The target is an Lrp/AsnC family transcriptional regulator from Pseudomonadota.

Target sequence: MELDRTDHRILKVLQLDGRISNRDLAERVALSPSACLKRVKRLEQTGVICRYLAELDLGRVRNSVTVFAEVTLKRHQVADFVAFEAELAAIPEVIEACQISGRFDFLVTFVCRDIDHYRELSDGLLDSGSGVSTIASNIRMKVSKAFAGYPLA

Starting antibody Fv, with the heavy chain (HC) and light chain (LC) each numbered sequentially: VH: QVHLVQSGAEVKEPGSSVTVSCKASGGDIRSSIISWVRQAPGQGLEWMGGIYLRSGYATSAQRFQGRVTFTADESTTTVYMDLSSLRSDDTAVYYCARYEKYWDYSRRRLVRLGFASWGQGTLVTVSS VL: EIVMTQSPATLSLSSGERATLSCRASRSVGTNLAWYQQKPGQAPRLLIYDASTLATGFSARFAGSGSGTEFTLTISSLQSEDSAIYYCQQNKSPFELTFGQGTKVEIK

Modelled complex:
């Protein structure tokens, strides 16, 4: 599926305002409402647009701490990585995780009530036989730049 | 609650192949690992392998490598076991089961259940 | 591969007696040990998980214990409905699981 310049303009608007009406979106990208709707539906159907989410200011909702954990596994077979990924899916406090190519295997983002809560989870991973060798914890001190959309044309 | 429903019984000739399907419903299916276990008449349970639906990663027990393949259709939440080069000693009931685990906050660790949900079983008979 | 060995092969007891089933792992599995009950013509049912946690739908007459390499399933007062084959299973990894060969429990 090849995206054109108008598709990119639609995505540029939608990633920052997912509740925009189709009428307003069409006006912004200089399309008829029907042409705009057709494009948005295609972008959704093909999976270019995965889902719509609300971005929360969590600090206004509850006390929390965010920790970026650098996780290294004991073994490096594909089965070991997949098993660890599946185990992370069972932990609601893990909001994001990715395998990386650097000095450690996974960068795992925890959001916990406090540091003691994080320590319980990280110690539990080390103790649970999940194949974790080490965890290096990096507490997020400050958000210096929040996500503000992908750089699209 | 996860439900697993398997395809019906099969009678096969030696040297042929069989495909057993397992349709999953309920719960968070995308993060499921669906495993396969067989049981020959009068015999114990044998783990054959499994598949992680989110990634499509599959592996098999060493004794079945080269003969068994696991695949998944995420859109229908169905997994398939294909067993080839059938022999009379492949006559068995074939079960699918979901590997389950959860984070236990009171134990403060990951707890592994094993197979809490099982399909009804599929009898595959390989005629001699 | 972690080998699971069960004993005895068959346990024949009178109703009301205490049944003790053993399961040994060739290497430590921590508490990653499950027990299953299987009656004729049925799929196995998860009975005990995490070595000692009783699954929903089973009587407190069933108790699991052990860790590492040695595990025990106890039925404190054997009932007729407990006649079945019991399997242990190590499940430390979702991609490498093994079952014991089973222990058949019968009522005399």
């Amino acid at each position: 599926m090849e995206l054109d310049r108008t598709d990119h303009r639609i995505l540029k608007v939608l990633q920052l305002d997912g509740r925009i009406s189709n009428r307003d979106l069409a006006e912004r990208v200089a399309l008829s409402p029907s042409a705009c709707l057709k494009r948005v539906k295609r972008l959704e159907q093909t999976g270019v647009i995965c889902r719509y989410l609300a971005e929360l200011d969590l600090g206004r909702v509850r006390n929390s701490v965010t920790v970026f954990a650098e996780v290294t596994l004991k073994r490096h077979q594909v089965a070991d990585f997949v098993a660890f990924e599946a185990e992370l899916a069972a932990i609601p406090e893990v909001i994001e995780a990715c395998q990386i190519s650097g000095r450690f295997d996974f960068l795992v983002t925890f959001v916990c009530r406090d540091i003691d809560h994080y320590r319980e989870l990280s110690d539990g991973l080390l103790d649970s036989g999940s194949g974790v060798s080490t965890i290096a914890s990096n507490i997020r001190m400050k958000v210096s730049k929040a996500f503000a959309g992908y750089p699209l044309a | 609650q996860v439900h697993l429903v398997q395809s019906g019984a099969e009678v096969k000739e030696p040297g042929s192949s069989v495909t057993v399907s397992c349709k999953a419903s309920g719960g968070d299916i995308r993060s499921s690992i669906i495993s396969w276990v067989r049981q020959a008449p009068g015999q114990g349970l044998e783990w054959m392998g499994g598949i992680y639906l989110r990634s499509g990663y599959a592996t098999s027990a060493q004794r079945f490598q080269g003969r068994v393949t696991f695949t998944a259709d995420e859109s229908t939440t169905t997994v398939y076991m294909d067993l080839s080069s059938l022999r009379s000693d492949d006559t068995a009931v074939y079960y699918c089961a979901r590997y389950e685990k959860y984070w236990d906050y009171s134990r403060r660790r990951l707890v592994r259940l094993g197979f809490a949900s099982w399909g009804q079983g599929t009898l595959v008979t390989v005629s001699s | 591969e972690i080998v699971m060995t069960q004993s005895p092969a068959t346990l024949s007891l009178s109703s009301g007696e205490r049944a003790t089933l053993s399961c040994r792992a060739s290497r430590s599995v921590g508490t990653n040990l499950a027990w299953y009950q299987q009656k004729p013509g049925q799929a196995p049912r998860l009975l005990i998980y995490d070595a000692s946690t009783l699954a929903t739908g089973f009587s407190a007459r069933f108790a699991g214990s052990g860790s590492g390499t040695e595990f025990t399933l106890t039925i404190s007062s054997l009932q007729s409905e407990d006649s079945a084959i019991y399997y242990c299973q190590q499940n430390k990894s979702p991609f490498e699981l093994t079952f014991g060969q089973g222990t058949k429990v019968e009522i005399k």

All structures and outcomes described here are computational predictions of the binding interface, not measurements.

The first step is HC S55N + HC L110I. HC S55, in CDR-H2, grazes target V82, and HC L110, in CDR-H3, rests against target E87. With both substitutions installed, the antibody is predicted to be a better binder, and they carry forward. HC I110 keeps the E87 contact and adds target I91, while HC N55 stays peripheral and HC W103 loses its contact with target L125. The branching of isoleucine near the backbone may suit this helical surface, although its effect is not separated from that of the asparagine.

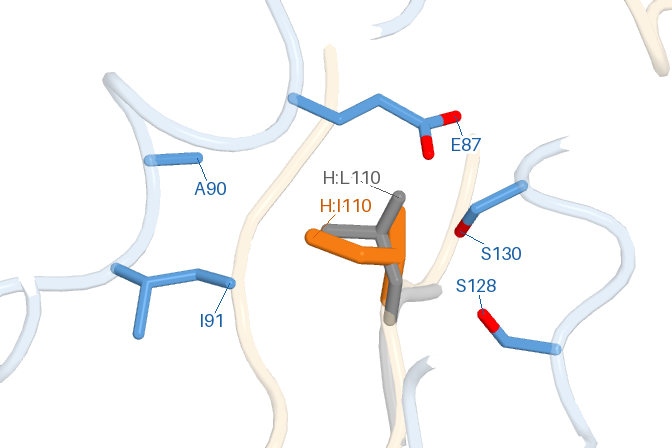
HC L110I, with the old side chain in gray, the new one in orange, and target residues including E87, I91 and S128 in blue. Each close-up shows one of several predicted models, with close polar atoms joined by dashes; the text follows the consensus of the predictions, so the two can differ.

Next comes HC Y57H + HC I110V. HC Y57, in CDR-H2, covers target V78, A79 and V82, and HC I110 lies against target E87 and I91. The computed verdict is much weaker binding than for the best design so far. No reliable pose emerges. Both side chains shrink, so lost hydrophobic coverage is a plausible cause.

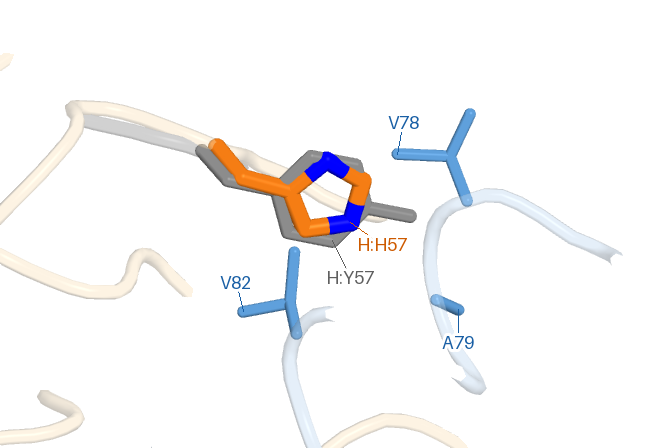
HC Y57H beside target V78, A79 and V82.

HC Y57P + LC F95Y changes two rings on one target helix: HC Y57 over V78, A79 and V82, and LC F95, in CDR-L3, over A79, V82 and A83. Following this step, predicted binding falls sharply, and the antibody cannot be placed with confidence. Proline removes an aromatic ring and constrains the backbone, while tyrosine brings a hydroxyl to a nonpolar patch. Either could be responsible.

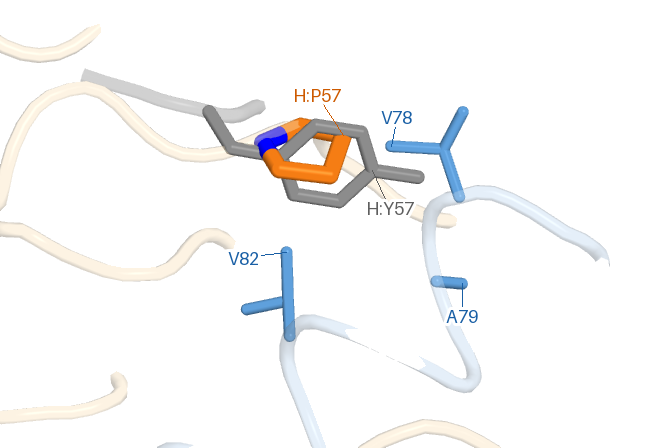
HC Y57P beside target V78, A79 and V82.

In HC L53M + LC K92L, the CDR-H2 leucine has no consistent target contact, and the CDR-L3 lysine only brushes target G129. According to the structural model, the pair increases binding, and both substitutions are kept. HC M53 still has no regular partner, but LC L92 settles against target G129. A glycine leaves the loop backbone exposed, and leucine probably covers it better than a flexible, charged lysine does. An indirect contribution from the methionine remains possible.

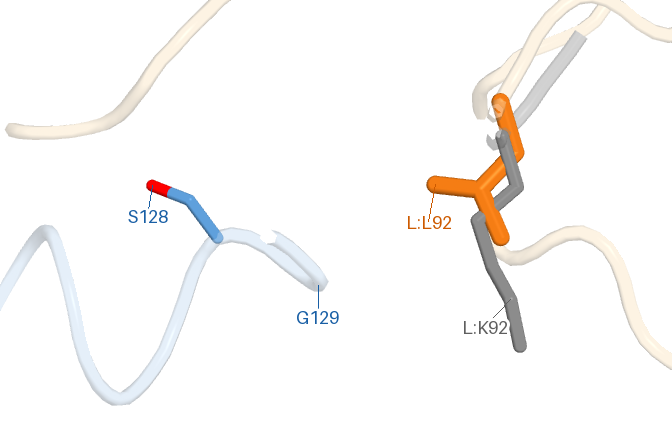
LC K92L near target S128 and G129.

HC Y52F + HC W103F replaces the CDR-H2 tyrosine on target V82 and A86 and the CDR-H3 tryptophan on target I91, L121 and G124. With these installed, the antibody is expected to be a far poorer binder. Both phenylalanines keep those partners, but other contacts shift. HC Y105 gives up its packing against target E93 and engages H117 and L121, while HC I110 loses target E87 and a backbone hydrogen bond to S128. The smaller ring at HC 103 may reseat the loop, though the missing hydroxyl at HC 52 could also matter.

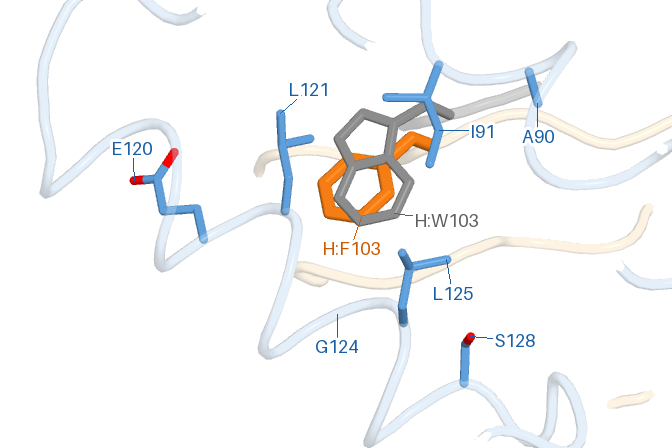
HC W103F among target I91, L121, G124 and L125.

HC I110Q + HC R112K alters two CDR-H3 residues. In the best design so far, HC I110 touches target E87, I91 and S128, with a hydrogen bond from its backbone to S128. HC R112 forms a salt bridge with target E87 and a hydrogen bond to the S128 backbone. The modelled verdict is greatly reduced binding, without a dependable pose. Glutamine may be too polar beside target I91, and lysine keeps the charge but may not span two partners as arginine does.

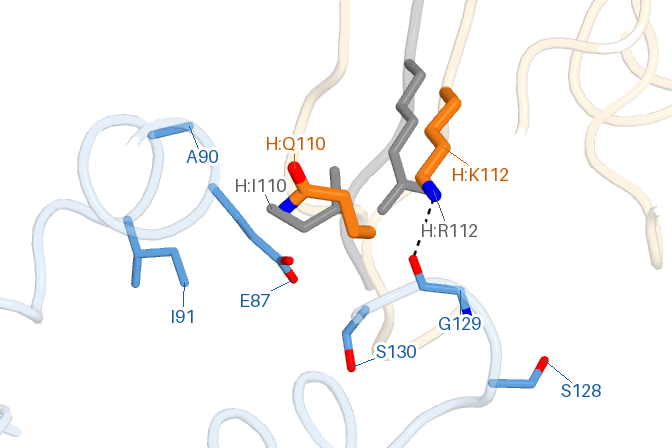
HC I110Q + HC R112K near target E87, I91 and S128.

HC Y102K + HC I110L replaces a CDR-H3 tyrosine that skims target A90, along with the isoleucine on target E87, I91 and S128. After this step, computed binding is much lower. HC L110 retains only target E87, and LC L92 loses target G129. This agrees with the first step in suggesting that isoleucine fits better than leucine, but the new lysine may share the cost.

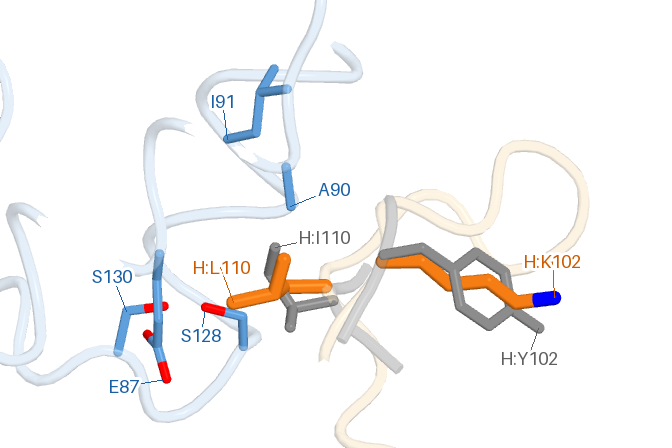
HC Y102K + HC I110L near target E87, A90, I91 and S128.

In HC R109W + LC P94G, the CDR-H3 arginine lightly touches target S128, and the CDR-L3 proline sits on target A83. The model indicates a large decrease in binding and gives no trustworthy placement. Tryptophan may crowd the interface, or glycine may loosen a loop that proline holds in shape.

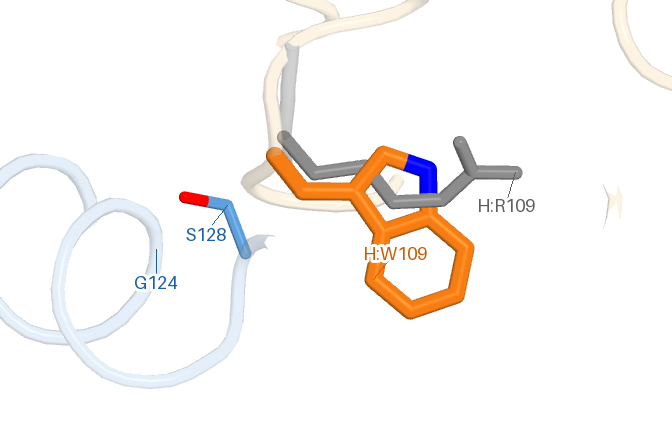
HC R109W near target G124 and S128.

HC Y52D + HC Y105D exchanges two tyrosines, the first lying on target V82 and A86 and the second, in CDR-H3, packed against and hydrogen-bonded to target E93. With the aspartates in place, the binder is predicted to be far inferior. Its pose is uncertain, but the likely penalties are the loss of two rings and the arrival of negative charge near target E85 and E93.

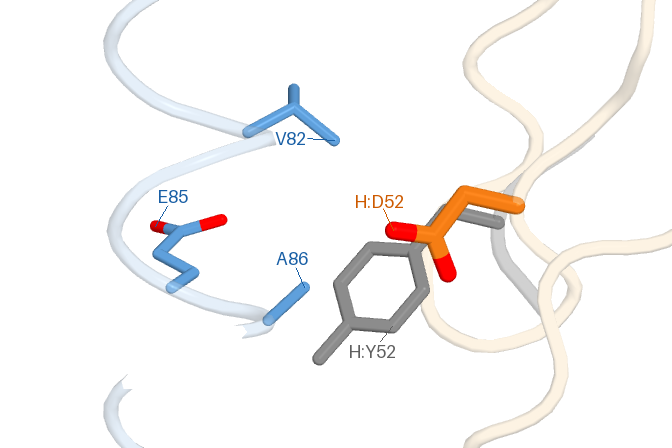
HC Y52D beside target V82, E85 and A86.

The next step is HC K101R + LC F95M. HC K101, in CDR-H3, lies along target A86 and E87 and donates a hydrogen bond to the A86 backbone, while LC F95 covers target A79, V82 and A83. The predicted verdict is reduced binding. HC R101 keeps the hydrogen bond but loses the packing, LC M95 reaches only target V82, and HC I110 loses its backbone bond to target S128. Thinner coverage of the helix probably explains the decline.

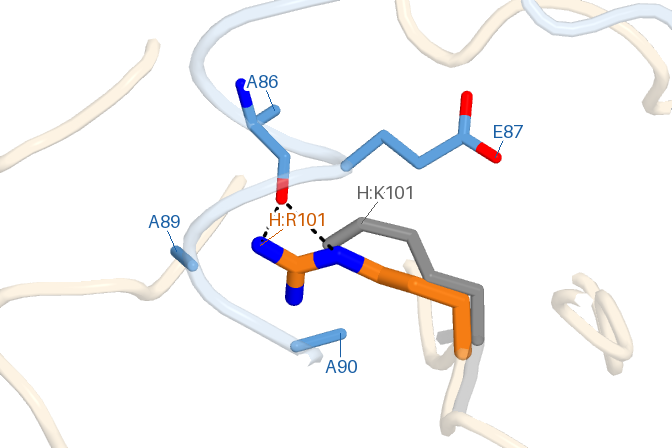
HC K101R beside target A86, E87, A89 and A90.

HC R112S + LC L92V changes the arginine linking target E87 and S128 and the leucine on target G129. Following these substitutions, modelled binding is weaker. Neither shorter side chain holds a steady contact. HC Y52 trades target A86 for E85 and HC I33 gains target V82, while HC K101 loses packing against target A86 and HC I110 its bond to target S128. The new contacts apparently do not make up for the lost salt bridge and the looser hold on the target loop.

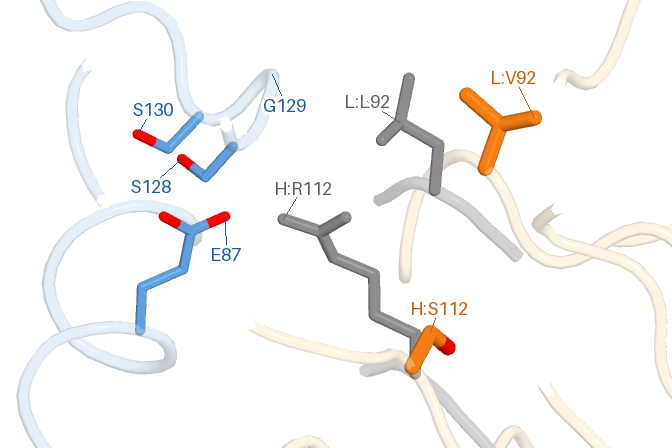
HC R112S + LC L92V near target E87, S128, G129 and S130.

In HC N55W + HC W103L, the asparagine sits at the fringe of target V82 and E85, and the tryptophan spans target I91, L121 and G124. According to the model, binding decreases steeply, and no convincing complex forms. Leucine may be too small for the surface that tryptophan covers, and the added bulk at HC 55 may also interfere.

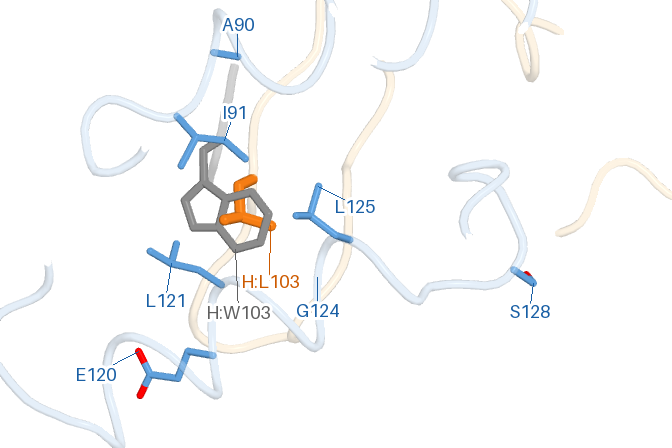
HC W103L among target I91, L121, G124 and L125.

HC R112M + LC F95L replaces the arginine bonded to target E87 and S128 and the ring over target A79, V82 and A83. With this pair installed, the antibody is expected to bind much less well. Its contacts cannot be assigned reliably, but methionine cannot form the salt bridge, and leucine probably covers less of the helix.

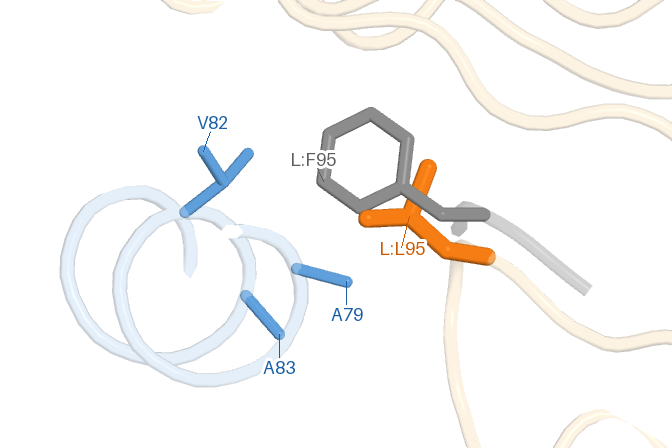
LC F95L beside target A79, V82 and A83.

HC Y52R + HC Y105K returns to the tyrosines that contact target V82 and A86 and target E93, respectively. The computed verdict is a large loss of binding, with the pose unresolved. Positive charge might seem to suit the nearby target glutamates, yet this pair fails to replace the tyrosines, as the aspartates do. That suggests ring packing matters more than charge at one or both positions.

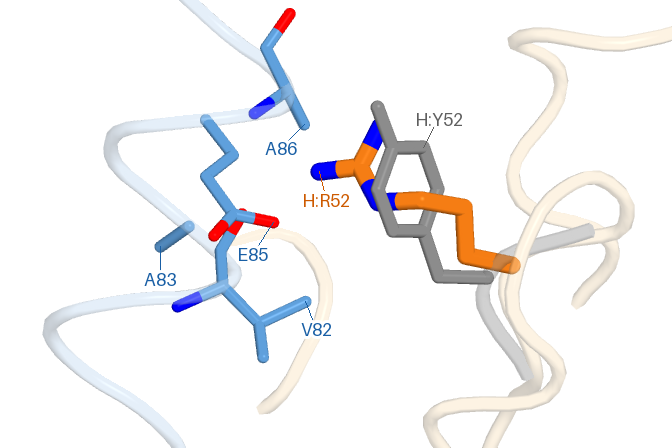
HC Y52R, laid onto the earlier design's pose, beside target V82, A83, E85 and A86.

HC Y52E + LC L92Q changes the tyrosine on target V82 and A86 and the leucine on target G129. After this step, predicted binding drops severely, and the model finds no firm orientation. Both substitutions put polar groups where packing appears useful, and target E85 may also repel the glutamate.

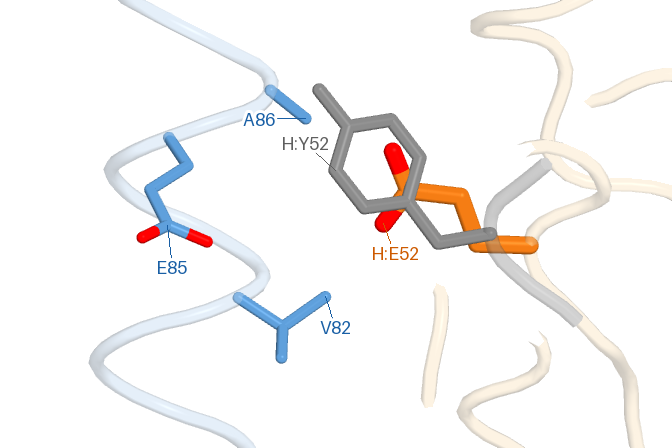
HC Y52E beside target V82, E85 and A86.

In HC S31N + HC K101V, the CDR-H1 serine just reaches target A89, while the lysine lies along target A86 and E87 and bonds to the A86 backbone. According to the structural model, the pair increases binding, and both substitutions are kept. HC N31 now packs against target A89, and HC V101 touches only target E87. The lysine's hydrogen bond therefore seems dispensable in this pairing. The gain could come from the longer reach of asparagine, from no longer having to bury a charge at HC 101, or from both.

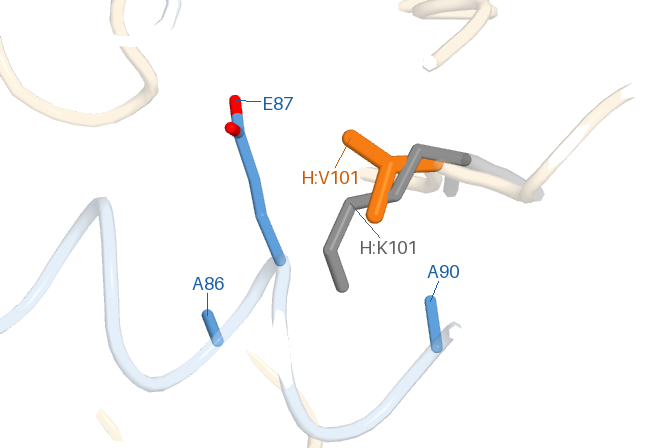
HC K101V beside target A86, E87 and A90.

The best design overall carries HC S31N + HC L53M + HC S55N + HC K101V + HC L110I + LC K92L. It is predicted to bind far better than the starting antibody, and its interface is modelled with confidence.

Final sequence: VH: QVHLVQSGAEVKEPGSSVTVSCKASGGDIRNSIISWVRQAPGQGLEWMGGIYMRNGYATSAQRFQGRVTFTADESTTTVYMDLSSLRSDDTAVYYCARYEVYWDYSRRRIVRLGFASWGQGTLVTVSS VL: EIVMTQSPATLSLSSGERATLSCRASRSVGTNLAWYQQKPGQAPRLLIYDASTLATGFSARFAGSGSGTEFTLTISSLQSEDSAIYYCQQNLSPFELTFGQGTKVEIK

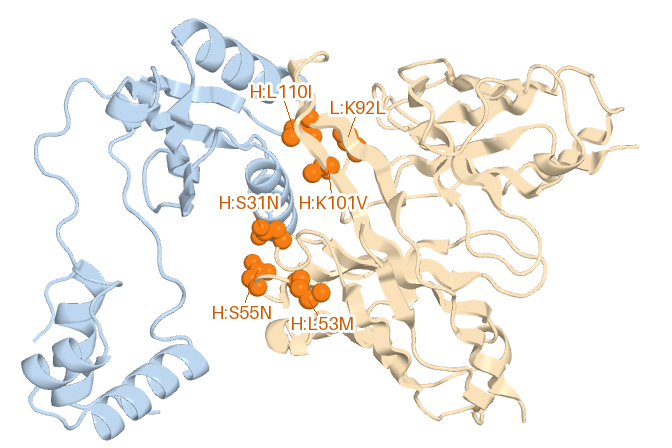
The final complex, with the target in pale blue, the binder in pale orange, and side chains that differ from the start as orange spheres.

Against this target, the predictions favor aromatic rings over the nonpolar helix surfaces. HC Y52, HC Y57 and LC F95 cover the target stretch from V78 to A86, supported by HC I33 and LC P94, while HC W103 spans target I91, L121, G124 and L125. Polar anchors surround them: HC R112 pairs with target E87, HC Y105 bonds to target E93, and HC R108, which no step changes, pairs with target E120. The favored additions are modest packing changes, with isoleucine at HC 110 against target I91 and S128, leucine at LC 92 against target G129, valine at HC 101 against target E87, and asparagine at HC 31 against target A89.

The predictions disfavor designs that shrink the aromatic residues or swap them for charged ones, replace HC R112, or put shorter or polar side chains at HC 110 and LC 92. Even conservative exchanges at the aromatic positions appear in steps with large predicted losses. Because every step combines two substitutions, each preference at a single position remains an inference.